Side-chain substitutions in a nanobody against a DUF1491 family protein

The target was a DUF1491 family protein from Acetobacteraceae: MTEARLKTGLWARALMRLVQGQGHGAMLLKKGDEDAGALLIVLTDRQNQLVVLRVAALGQGWERLPMDDASALDAYLERQKRYDPDLWILEFTVHDVAEPIETILPGRMA

The starting binder was a nanobody (VHH) of 118 residues: QVQLVESGGGLVQAGGSLRLSCAASGFTVSDNATAWFRRAPGKEREFVAAIGGDDDLIFYTDSVKGRFTISRDHAKNTVSLQMNSLRPEDTAVYYCATRTLRGYRRYWGQGTRVTVSA

A model of the two together, with the target as the first chain:
């Protein structure tokens, strides 16, 4: 039997609940396809630092993409949305983006 | 043209309640996530609660969970924060905010002051 894969809607909601349980803020910025959509996370903190988390190459773990400012992030997100309209976008408001919250974020595989 | 206007702040004794309201224009609360933040004297602004746009997902910071309730009224285009069992450490200026995906811009209201006396 192959390993079960979480539907994206379940995965996104689980990530947001986990982050809330850690005392961080979570906002759903864009809902995507409930079954198979891809997922991006935007991290922001009190210093307005911006980082995008995306699933790393080969599907394991999370890759960090620092963004210089909101304009760079907007351009990046607009390109991703144009490429994949089924994309989910979450925003987590953390204390400090330098703390690697992704170490506690589960991947899509159940 | 996006505007957010908070109201409902004031002075209240510990254990009391207040209801904050955030009137939105230039966007719809049904389509955009809206959050409350607060800034205590001498501290940085911190997240309090959020309600998602088209999916009604609600989030709270741990220190207010069970005491605060966020809600929205689509007909009035408002988001509210019902604050119960208030504590002196809840004393802050409370801001409502939204994040537009297009342009990735955060818009803030002017804030409403909440003071909780012992």
């Amino acid at each position: 039997m192959t390993e079960a894969r979480l539907k994206t809607g379940l995965w996104a909601r689980a990530l947001m609940r986990l982050v809330q349980g850690q005392g961080h803020g979570a906002m759903l910025l864009k809902k995507g396809d409930e079954d198979a959509g891809a997922l991006l996370i935007v991290l922001t903190d009190r210093q307005n630092q911006l980082v995008v988390l995306r699933v790393a190459a080969l599907g394991q773990g999370w890759e960090r993409l620092p963004m210089d400012d909101a304009s760079a992030l907007d351009a990046y997100l607009e390109r991703q949305k144009r490429y994949d309209p089924d994309l989910w976008i979450l925003e987590f408001t953390v204390h400090d983006v330098a703390e690697p919250i992704e170490t506690i974020l589960p991947g899509r595989m159940a | 043209q996006v505007q957010l206007v908070e109201s409902g702040g004031g002075l209240v004794q510990a254990g009391g309640s207040l209801r904050l309201s955030c009137a939105a224009s230039g966007f719809t609360v049904s389509d955009n996530a809206t959050a409350w933040f607060r800034r205590a004297p001498g501290k940085e602004r911190e997240f309090v609660a959020a309600i998602g746009g088209d999916d009604d997902l609600i989030f709270y910071t741990d220190s207010v969970k069970g005491r605060f309730t966020i809600s929205r009224d689509h007909a009035k285009n408002t988001v509210s924060l019902q604050m119960n069992s208030l504590r002196p450490e809840d004393t802050a200026v409370y801001y409502c905010a939204t994040r537009t995906l297009r342009g990735y811009r955060r818009y803030w209201g002017q804030g409403t002051r909440v003071t909780v006396s012992a």

Residues are numbered sequentially along each chain, not by an antibody convention. All structures and effects on binding described here were computed, and none was measured.

The site combined target strands, carrying Met27, Leu28, Leu29 and Glu91, with two helical regions. In the starting model, the binder's second complementarity-determining region (CDR2) met one helix: Leu57 lay against target Arg13 and Met16, Phe59 covered target Met16, Gln20 and the strand residue Ala26, and Asp55 paired with target Arg13. Ala33 and Ala35 of CDR1 rested on target Met27. CDR3 reached the other helical region, around target Leu73 and Asp74, while its Arg99 and Arg106 formed salt bridges with target Glu91.

Each design was made from, and compared with, the best one so far, called the reference. A design that scored above the reference was predicted to be a better binder. The starting nanobody was the first reference.

1. Ala33Phe in CDR1 and Tyr104His in CDR3 together scored below the reference. Ala33 had touched target Met27, while Tyr104 had lain among target Val42, Leu50, Ala70, Leu73 and Asp74 and hydrogen-bonded to target Glu91. The variant could not be placed reliably on the target. Phenylalanine may have crowded the strand, or the smaller, more polar histidine may have suited a largely hydrophobic patch poorly.

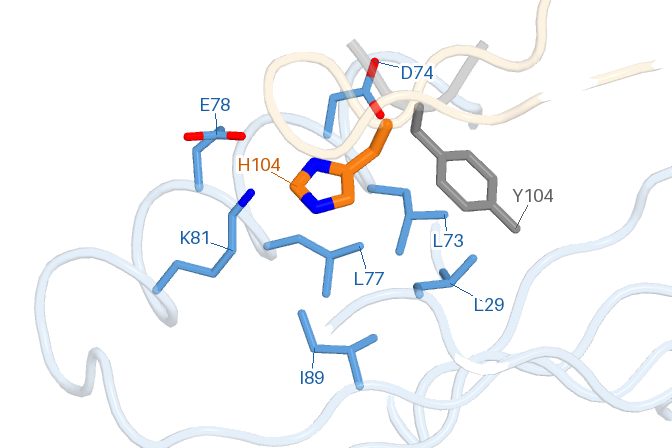
Tyr104His is shown near target Leu73, Asp74 and Leu77, with the old side chain in gray, the new one in orange and target residues in blue. These views use one predicted model apiece and draw its polar contacts as dashes; some don't hold up in repeat predictions, and the text doesn't count them.

2. A design with two CDR3 substitutions, Leu101Phe and Gly103Tyr, also scored below the reference. Leu101 had contacted target Leu29, Lys30, Lys81 and Ile89, and the backbone of Gly103 had hydrogen-bonded to target Asp74. No dependable model of the new complex emerged. Two added rings may have been too bulky for a loop lying so close to the target.

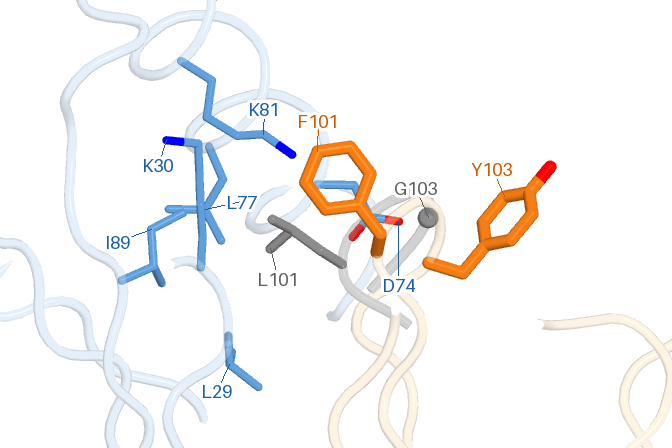
Leu101Phe and Gly103Tyr are shown with target Leu29, Lys30, Asp74, Lys81 and Ile89.

3. Tyr104Phe alone scored above the reference. Removing the hydroxyl ended the hydrogen bond to target Glu91, but the ring stayed against target Val42, Leu50 and Leu73 and now met Thr44. Elsewhere, binder Arg99 packed against target Glu91, binder Leu57 reached target Leu28, and the backbone of binder Tyr60 hydrogen-bonded to target Gln20. Burying a hydroxyl costs its interactions with water, and the old hydrogen bond may not have repaid that cost. This design became the reference.

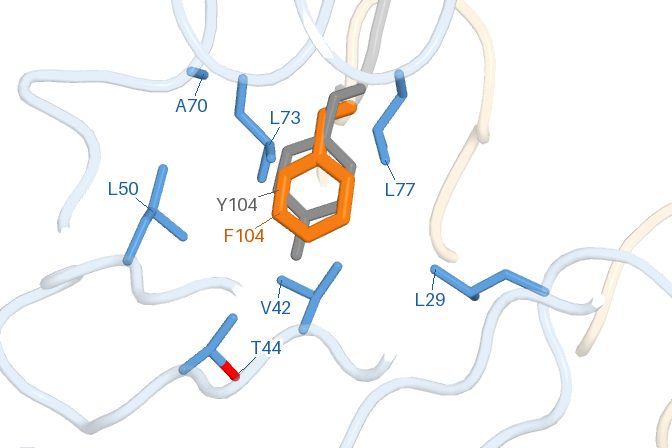
Tyr104Phe is shown among target Val42, Thr44, Leu50 and Leu73.

4. Combining Phe59Ile in CDR2 with Phe104Leu in CDR3 gave a design that scored far below the reference. Phe59 had covered target Met16, Arg17 and Gln20, and Phe104 had occupied the patch around target Leu73. The variant's position on the target was uncertain. Both replacements were hydrophobic, which suggested that ring size or flatness mattered at one position or both.

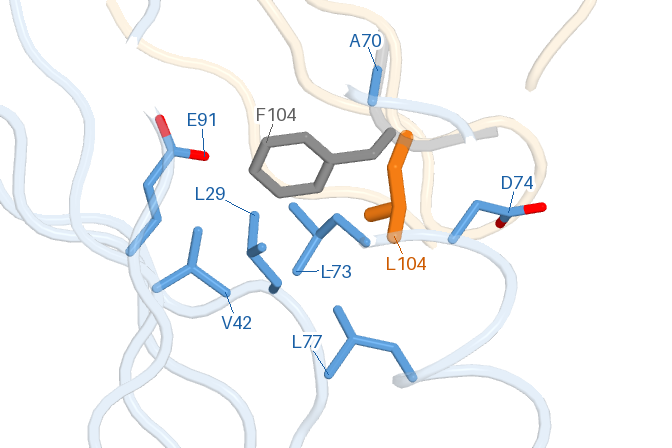
Phe104Leu is shown with target Leu29, Val42, Leu73 and Leu77.

5. With Gly52Ser in CDR2, the design scored about level with the reference. Glycine had made no lasting contact, whereas serine rested on target Leu28. Meanwhile, binder Arg99 lost its packing against target Glu91. There appeared to be room for a small side chain here but no net benefit, and Gly52 was retained.

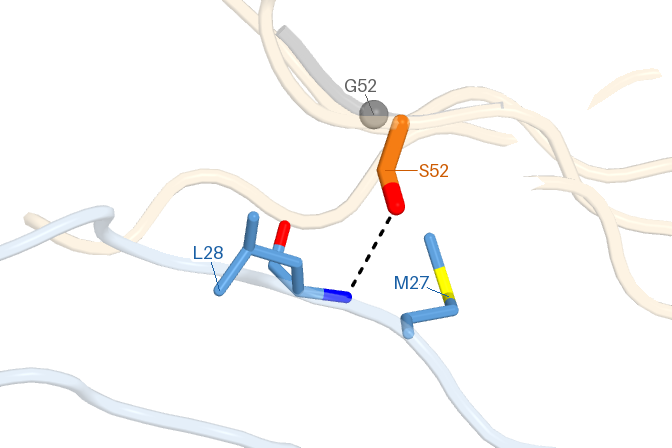
Gly52Ser is shown beside target Met27 and Leu28.

6. The CDR2 pair Asp56Glu and Phe59Tyr scored below the reference. Neither acid at position 56 engaged the target steadily, and tyrosine covered target Met16, Arg17 and Gln20 as phenylalanine had. However, the backbone hydrogen bond from binder Tyr60 to target Gln20 disappeared. The added hydroxyl may have shifted the neighboring backbone, although an effect of Glu56 could not be excluded.

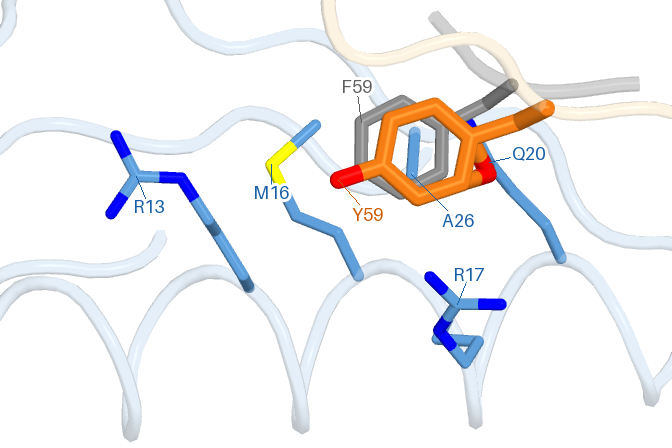
Phe59Tyr is shown with target Met16, Arg17 and Gln20.

7. Asp54Gly and Leu57Tyr, also in CDR2, scored above the reference. Asp54 had formed salt bridges with target Arg13 and Lys31 but had sat near the like charge of target Glu34, and glycine gave up all of these. Leu57 had touched target Arg13 and Leu28. Tyrosine kept both contacts, hydrogen-bonded to that arginine and reached target Met16 and Trp88. Binder Gly53 gained a backbone-to-backbone hydrogen bond with target Leu28, and binder Ala33 and Ala50 met target Leu29 and Met27, respectively, although CDR3 lost contact with target Ile89 and Leu50. Reduced repulsion, a more flexible backbone or the larger ring could each have helped seat CDR2. Both substitutions passed into the new reference.

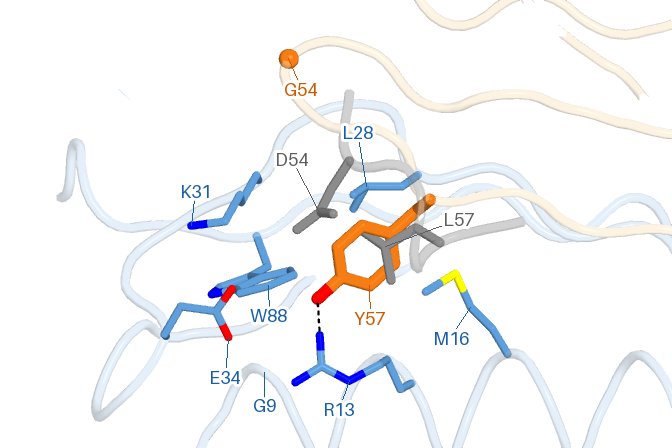
Leu57Tyr and Asp54Gly are shown with target Arg13, Met16, Leu28, Lys31, Glu34 and Trp88.

8. When Tyr57Leu was paired with Phe104Gly, the design scored below the reference. Leucine still touched target Arg13, Met16 and Leu28 but lacked tyrosine's hydrogen bond and its reach to target Trp88. Phe104 had by now lain against target Leu29, Leu73, Asp74, Leu77 and Ile89, whereas glycine only grazed the helix. Losing the ring's hydrophobic surface was a plausible cause, and a new salt bridge from binder Asp55 to target Arg13 evidently did not compensate.

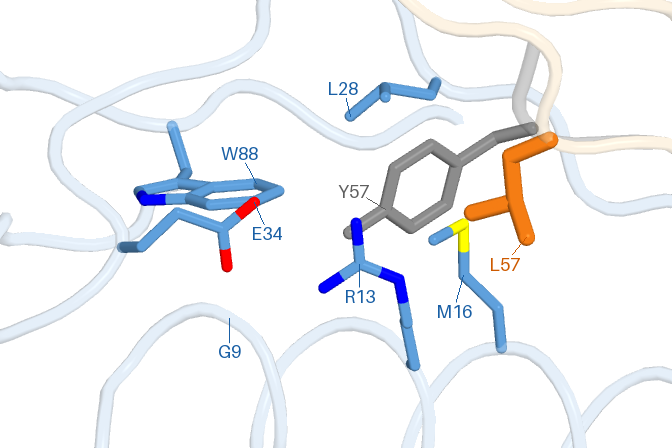
Tyr57Leu is shown near target Arg13, Met16, Leu28 and Trp88.

9. Gly53Trp in CDR2 with Arg105Leu in CDR3 scored far below the reference. Gly53 had hydrogen-bonded to the backbone of target Leu28, while Arg105 had had no regular partner. The new complex could not be modelled with confidence. The old contacts pointed toward position 53, where tryptophan would probably have obstructed the close approach of the two backbones.

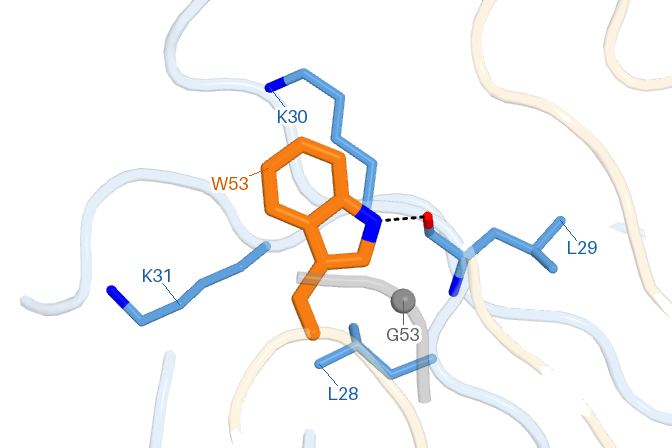
Gly53Trp is shown beside target Leu28, Leu29, Lys30 and Lys31.

10. The single substitution Tyr57Gln scored far below the reference. Glutamine preserved both the hydrogen bond and the packing with target Arg13 but no longer touched target Met16, Leu28 or Trp88. Binder Ala33 and Phe104 also parted from target Leu29, and binder Ala50 from target Met27, despite some new CDR3 contacts. Tyrosine's value therefore seemed to lie more in its nonpolar surface than in its hydrogen bond.

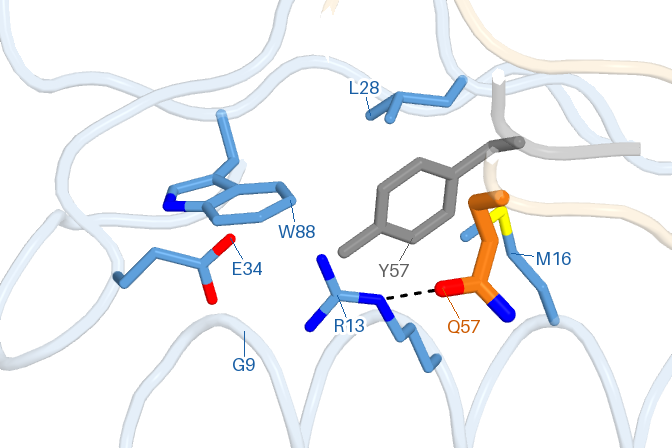
Tyr57Gln is shown with target Arg13, Met16, Leu28 and Trp88.

11. A design carrying Gly52Asn and Arg99Thr scored far below the reference. Gly52 had only brushed target Leu28, but Arg99 had lain along target Leu29 and formed a salt bridge with target Glu91. No reliable binding geometry was found. Short, neutral threonine could hardly have filled both of arginine's roles, though asparagine might also have crowded CDR2.

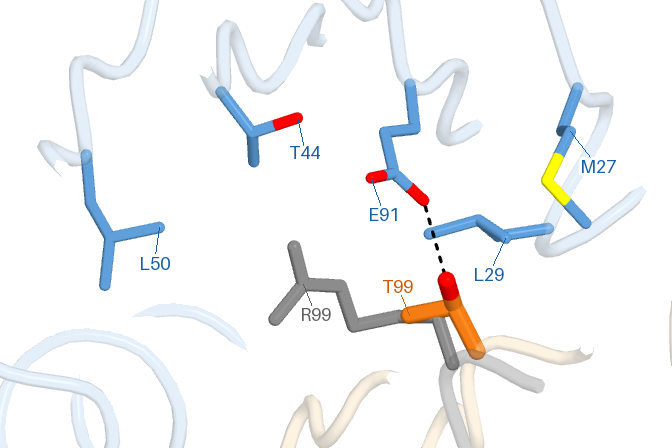
Arg99Thr is shown with target Met27, Leu29 and Glu91.

12. Asp55Glu in CDR2 and Arg106Lys in CDR3 together scored below the reference. Asp55 had touched target Lys31, whereas glutamate found no steady partner. Arg106 had formed a salt bridge with target Glu91, whereas lysine merely skimmed that residue and target Thr93. The backbone bond between binder Gly53 and target Leu28 was also lost. Both charges were conserved, so side-chain geometry, perhaps the reach of arginine's broad guanidinium group, probably mattered.

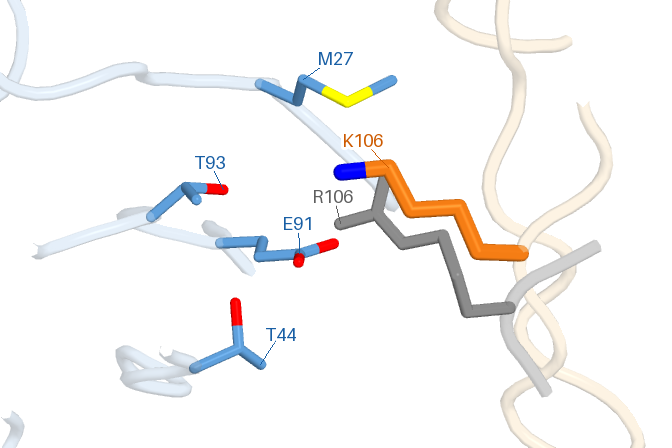
Arg106Lys is shown near target Glu91 and Thr93.

13. With Phe59Lys and Arg105Val, the design scored far below the reference. Phe59 had rested on target Gln20 and Ala26, but lysine made no lasting contact, and the nanobody sat differently on the target. Position 105 had no steady contact before or after. Placing a flexible, charged chain where a ring had packed was the likelier cause.

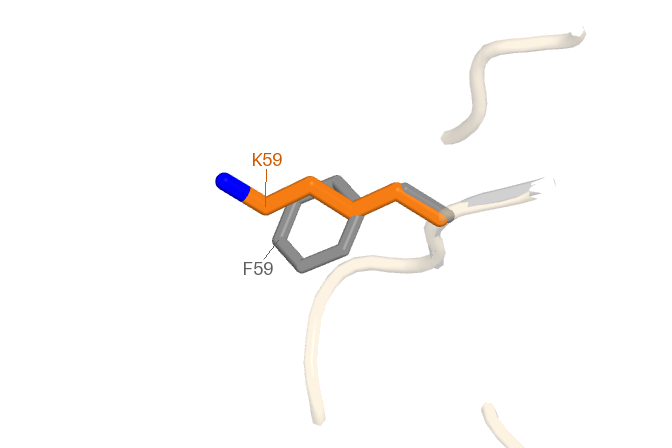
Phe59Lys is shown with the old binder laid onto the new pose, with no target residue close enough to be drawn.

14. Tyr57Leu combined with Gly103Ser scored far above the reference. Leucine kept only the packing against target Arg13, while nearby binder Asp55 gained salt bridges with target Arg13 and Lys31 and a contact with Leu28. The backbone hydrogen bond from Gly103 to target Asp74 gave way to light serine contacts with target Asp74 and Glu78. In this model the backbone of binder Phe104 bonded to target Asp74, its ring had left target Leu29, and binder Arg105 hydrogen-bonded to target Ser71. The substituted residues' own contacts did not explain the gain, which may have come from resettling of the two loops. Neither substitution was tested alone, and both entered the new reference.

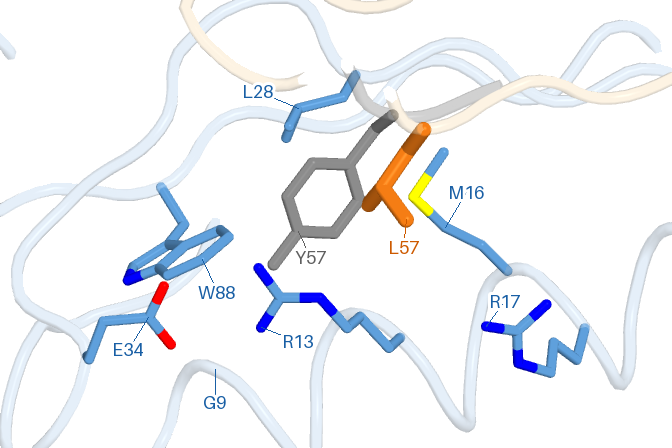
Tyr57Leu is shown with target Arg13, Met16, Arg17, Leu28 and Trp88.

15. Ala33Val and Arg99Met produced a design that scored far below the reference. Ala33 had fitted against target Met27 and Leu29, and Arg99 had engaged target Leu29 and Glu91. The prediction yielded no trustworthy arrangement of the two proteins. Methionine could mimic arginine's aliphatic stem but not its charge, and branched valine may have been too large for the space alanine occupied.

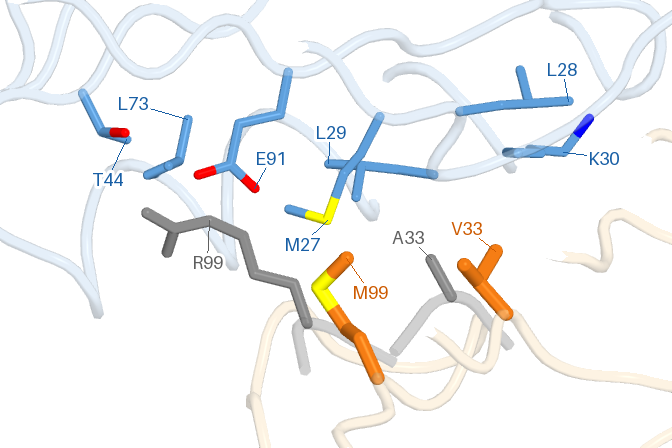
Arg99Met and Ala33Val are shown with target Met27, Leu29 and Glu91.

16. Phe59Val with Ser103Met likewise scored far below the reference. Valine held on to target Gln20 and Ala26 but lost Met16, and methionine, like serine, made only glancing contact near target Asp74. The hydrogen bonds from binder Phe104 to target Asp74 and from binder Arg105 to target Ser71 both vanished. Reduced coverage at position 59, a displaced CDR3 or both could have been responsible.

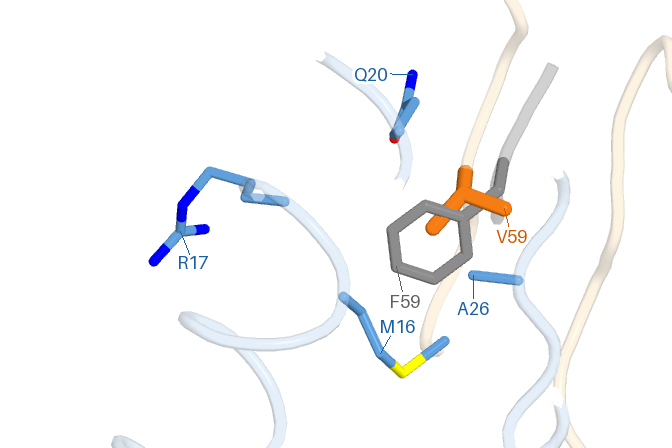
Phe59Val is shown beside target Met16, Arg17, Gln20 and Ala26.

17. The design with Gly52Ser and Asp55Glu scored roughly the same as the reference. Where glycine had scarcely met target Leu28, serine packed against it and hydrogen-bonded to its backbone, but binder Gly53 lost its own bond to that residue. Glu55 kept the salt bridges with target Arg13 and Lys31 and remained near the like charge of target Glu34. One hydrogen bond had apparently been traded for another, and neither substitution was kept.

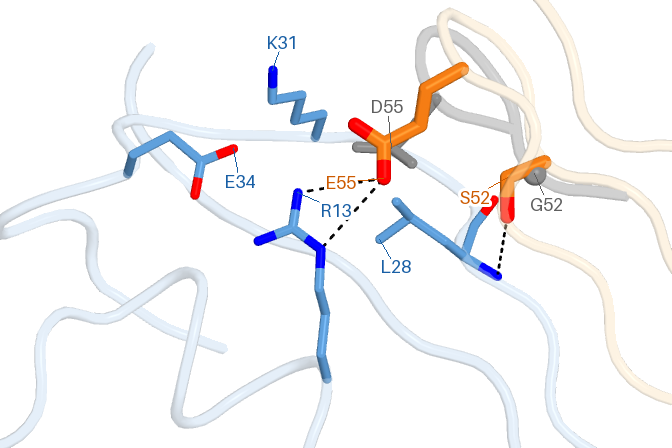
Asp55Glu and Gly52Ser are shown with target Arg13, Leu28, Lys31 and Glu34.

18. In CDR3, Leu101Ile and Phe104Leu scored far below the reference. Isoleucine reproduced the contact with target Lys30 and the backbone hydrogen bond to target Lys81. Phe104 had touched target Leu77, Glu78, Lys81 and Ile89 and bonded to Asp74, but leucine retained only the Leu77 contact. Binder Arg105 also lost its bond to target Ser71. These changes implicated the missing ring, although the design did not isolate it.

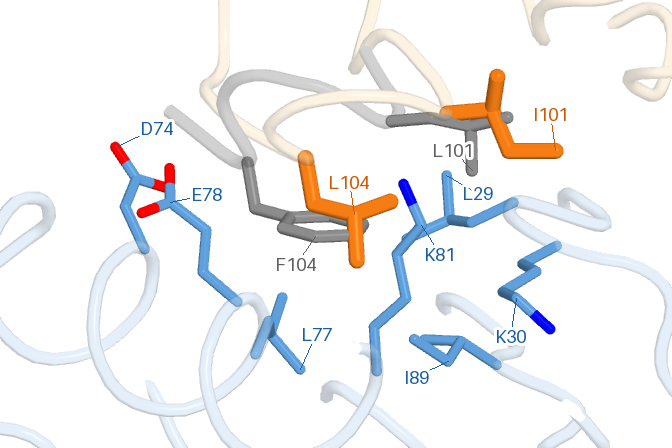
Phe104Leu and Leu101Ile are shown with target Lys30, Asp74, Leu77, Glu78, Lys81 and Ile89.

Design 14 was the best of the series and scored far above the starting nanobody. It carried Asp54Gly, Gly103Ser and Tyr104Phe, with position 57 back at leucine, and its interface was predicted with confidence.

Its sequence was: QVQLVESGGGLVQAGGSLRLSCAASGFTVSDNATAWFRRAPGKEREFVAAIGGGDDLIFYTDSVKGRFTISRDHAKNTVSLQMNSLRPEDTAVYYCATRTLRSFRRYWGQGTRVTVSA

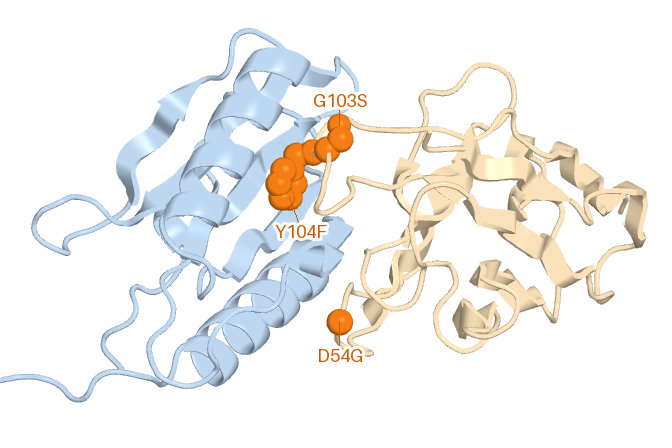
The final complex is shown with the target in pale blue, the binder in pale orange and the side chains that differ from the start as orange spheres.

Against this target, the predictions favored a phenylalanine at each helical region: binder Phe59 by target Met16 and Gln20, and binder Phe104 by target Leu77 and the neighboring strand residue Ile89. Phenylalanine's advantage over tyrosine at 104 was tested alone, whereas the evidence at 59 came entirely from paired substitutions. The favored charges were arginines at binder positions 99 and 106 for target Glu91, and an acid at 55 for target Arg13 and Lys31. Framework Glu44 also paired with target Arg46 but was never varied.

Along the target's strand from Met27 to Leu29, the predictions favored small binder residues that allowed a close approach: alanine at 33, glycine or serine at 52, and glycine at 53. Position 57 was best served by a hydrophobic side chain, leucine or tyrosine, and leucine remained the choice at 101. Gly54 and Ser103 belonged to improved designs and may have acted through loop shape.

The predictions argued against replacing either phenylalanine with a smaller or more polar residue, removing the arginines that faced target Glu91, or adding bulk at binder positions 33, 53, 101 and 103, though each of these warnings rested on paired substitutions. Glutamine at 57 was disfavored on its own, which suggested that keeping a hydrogen bond could not make up for losing the nonpolar surface around it.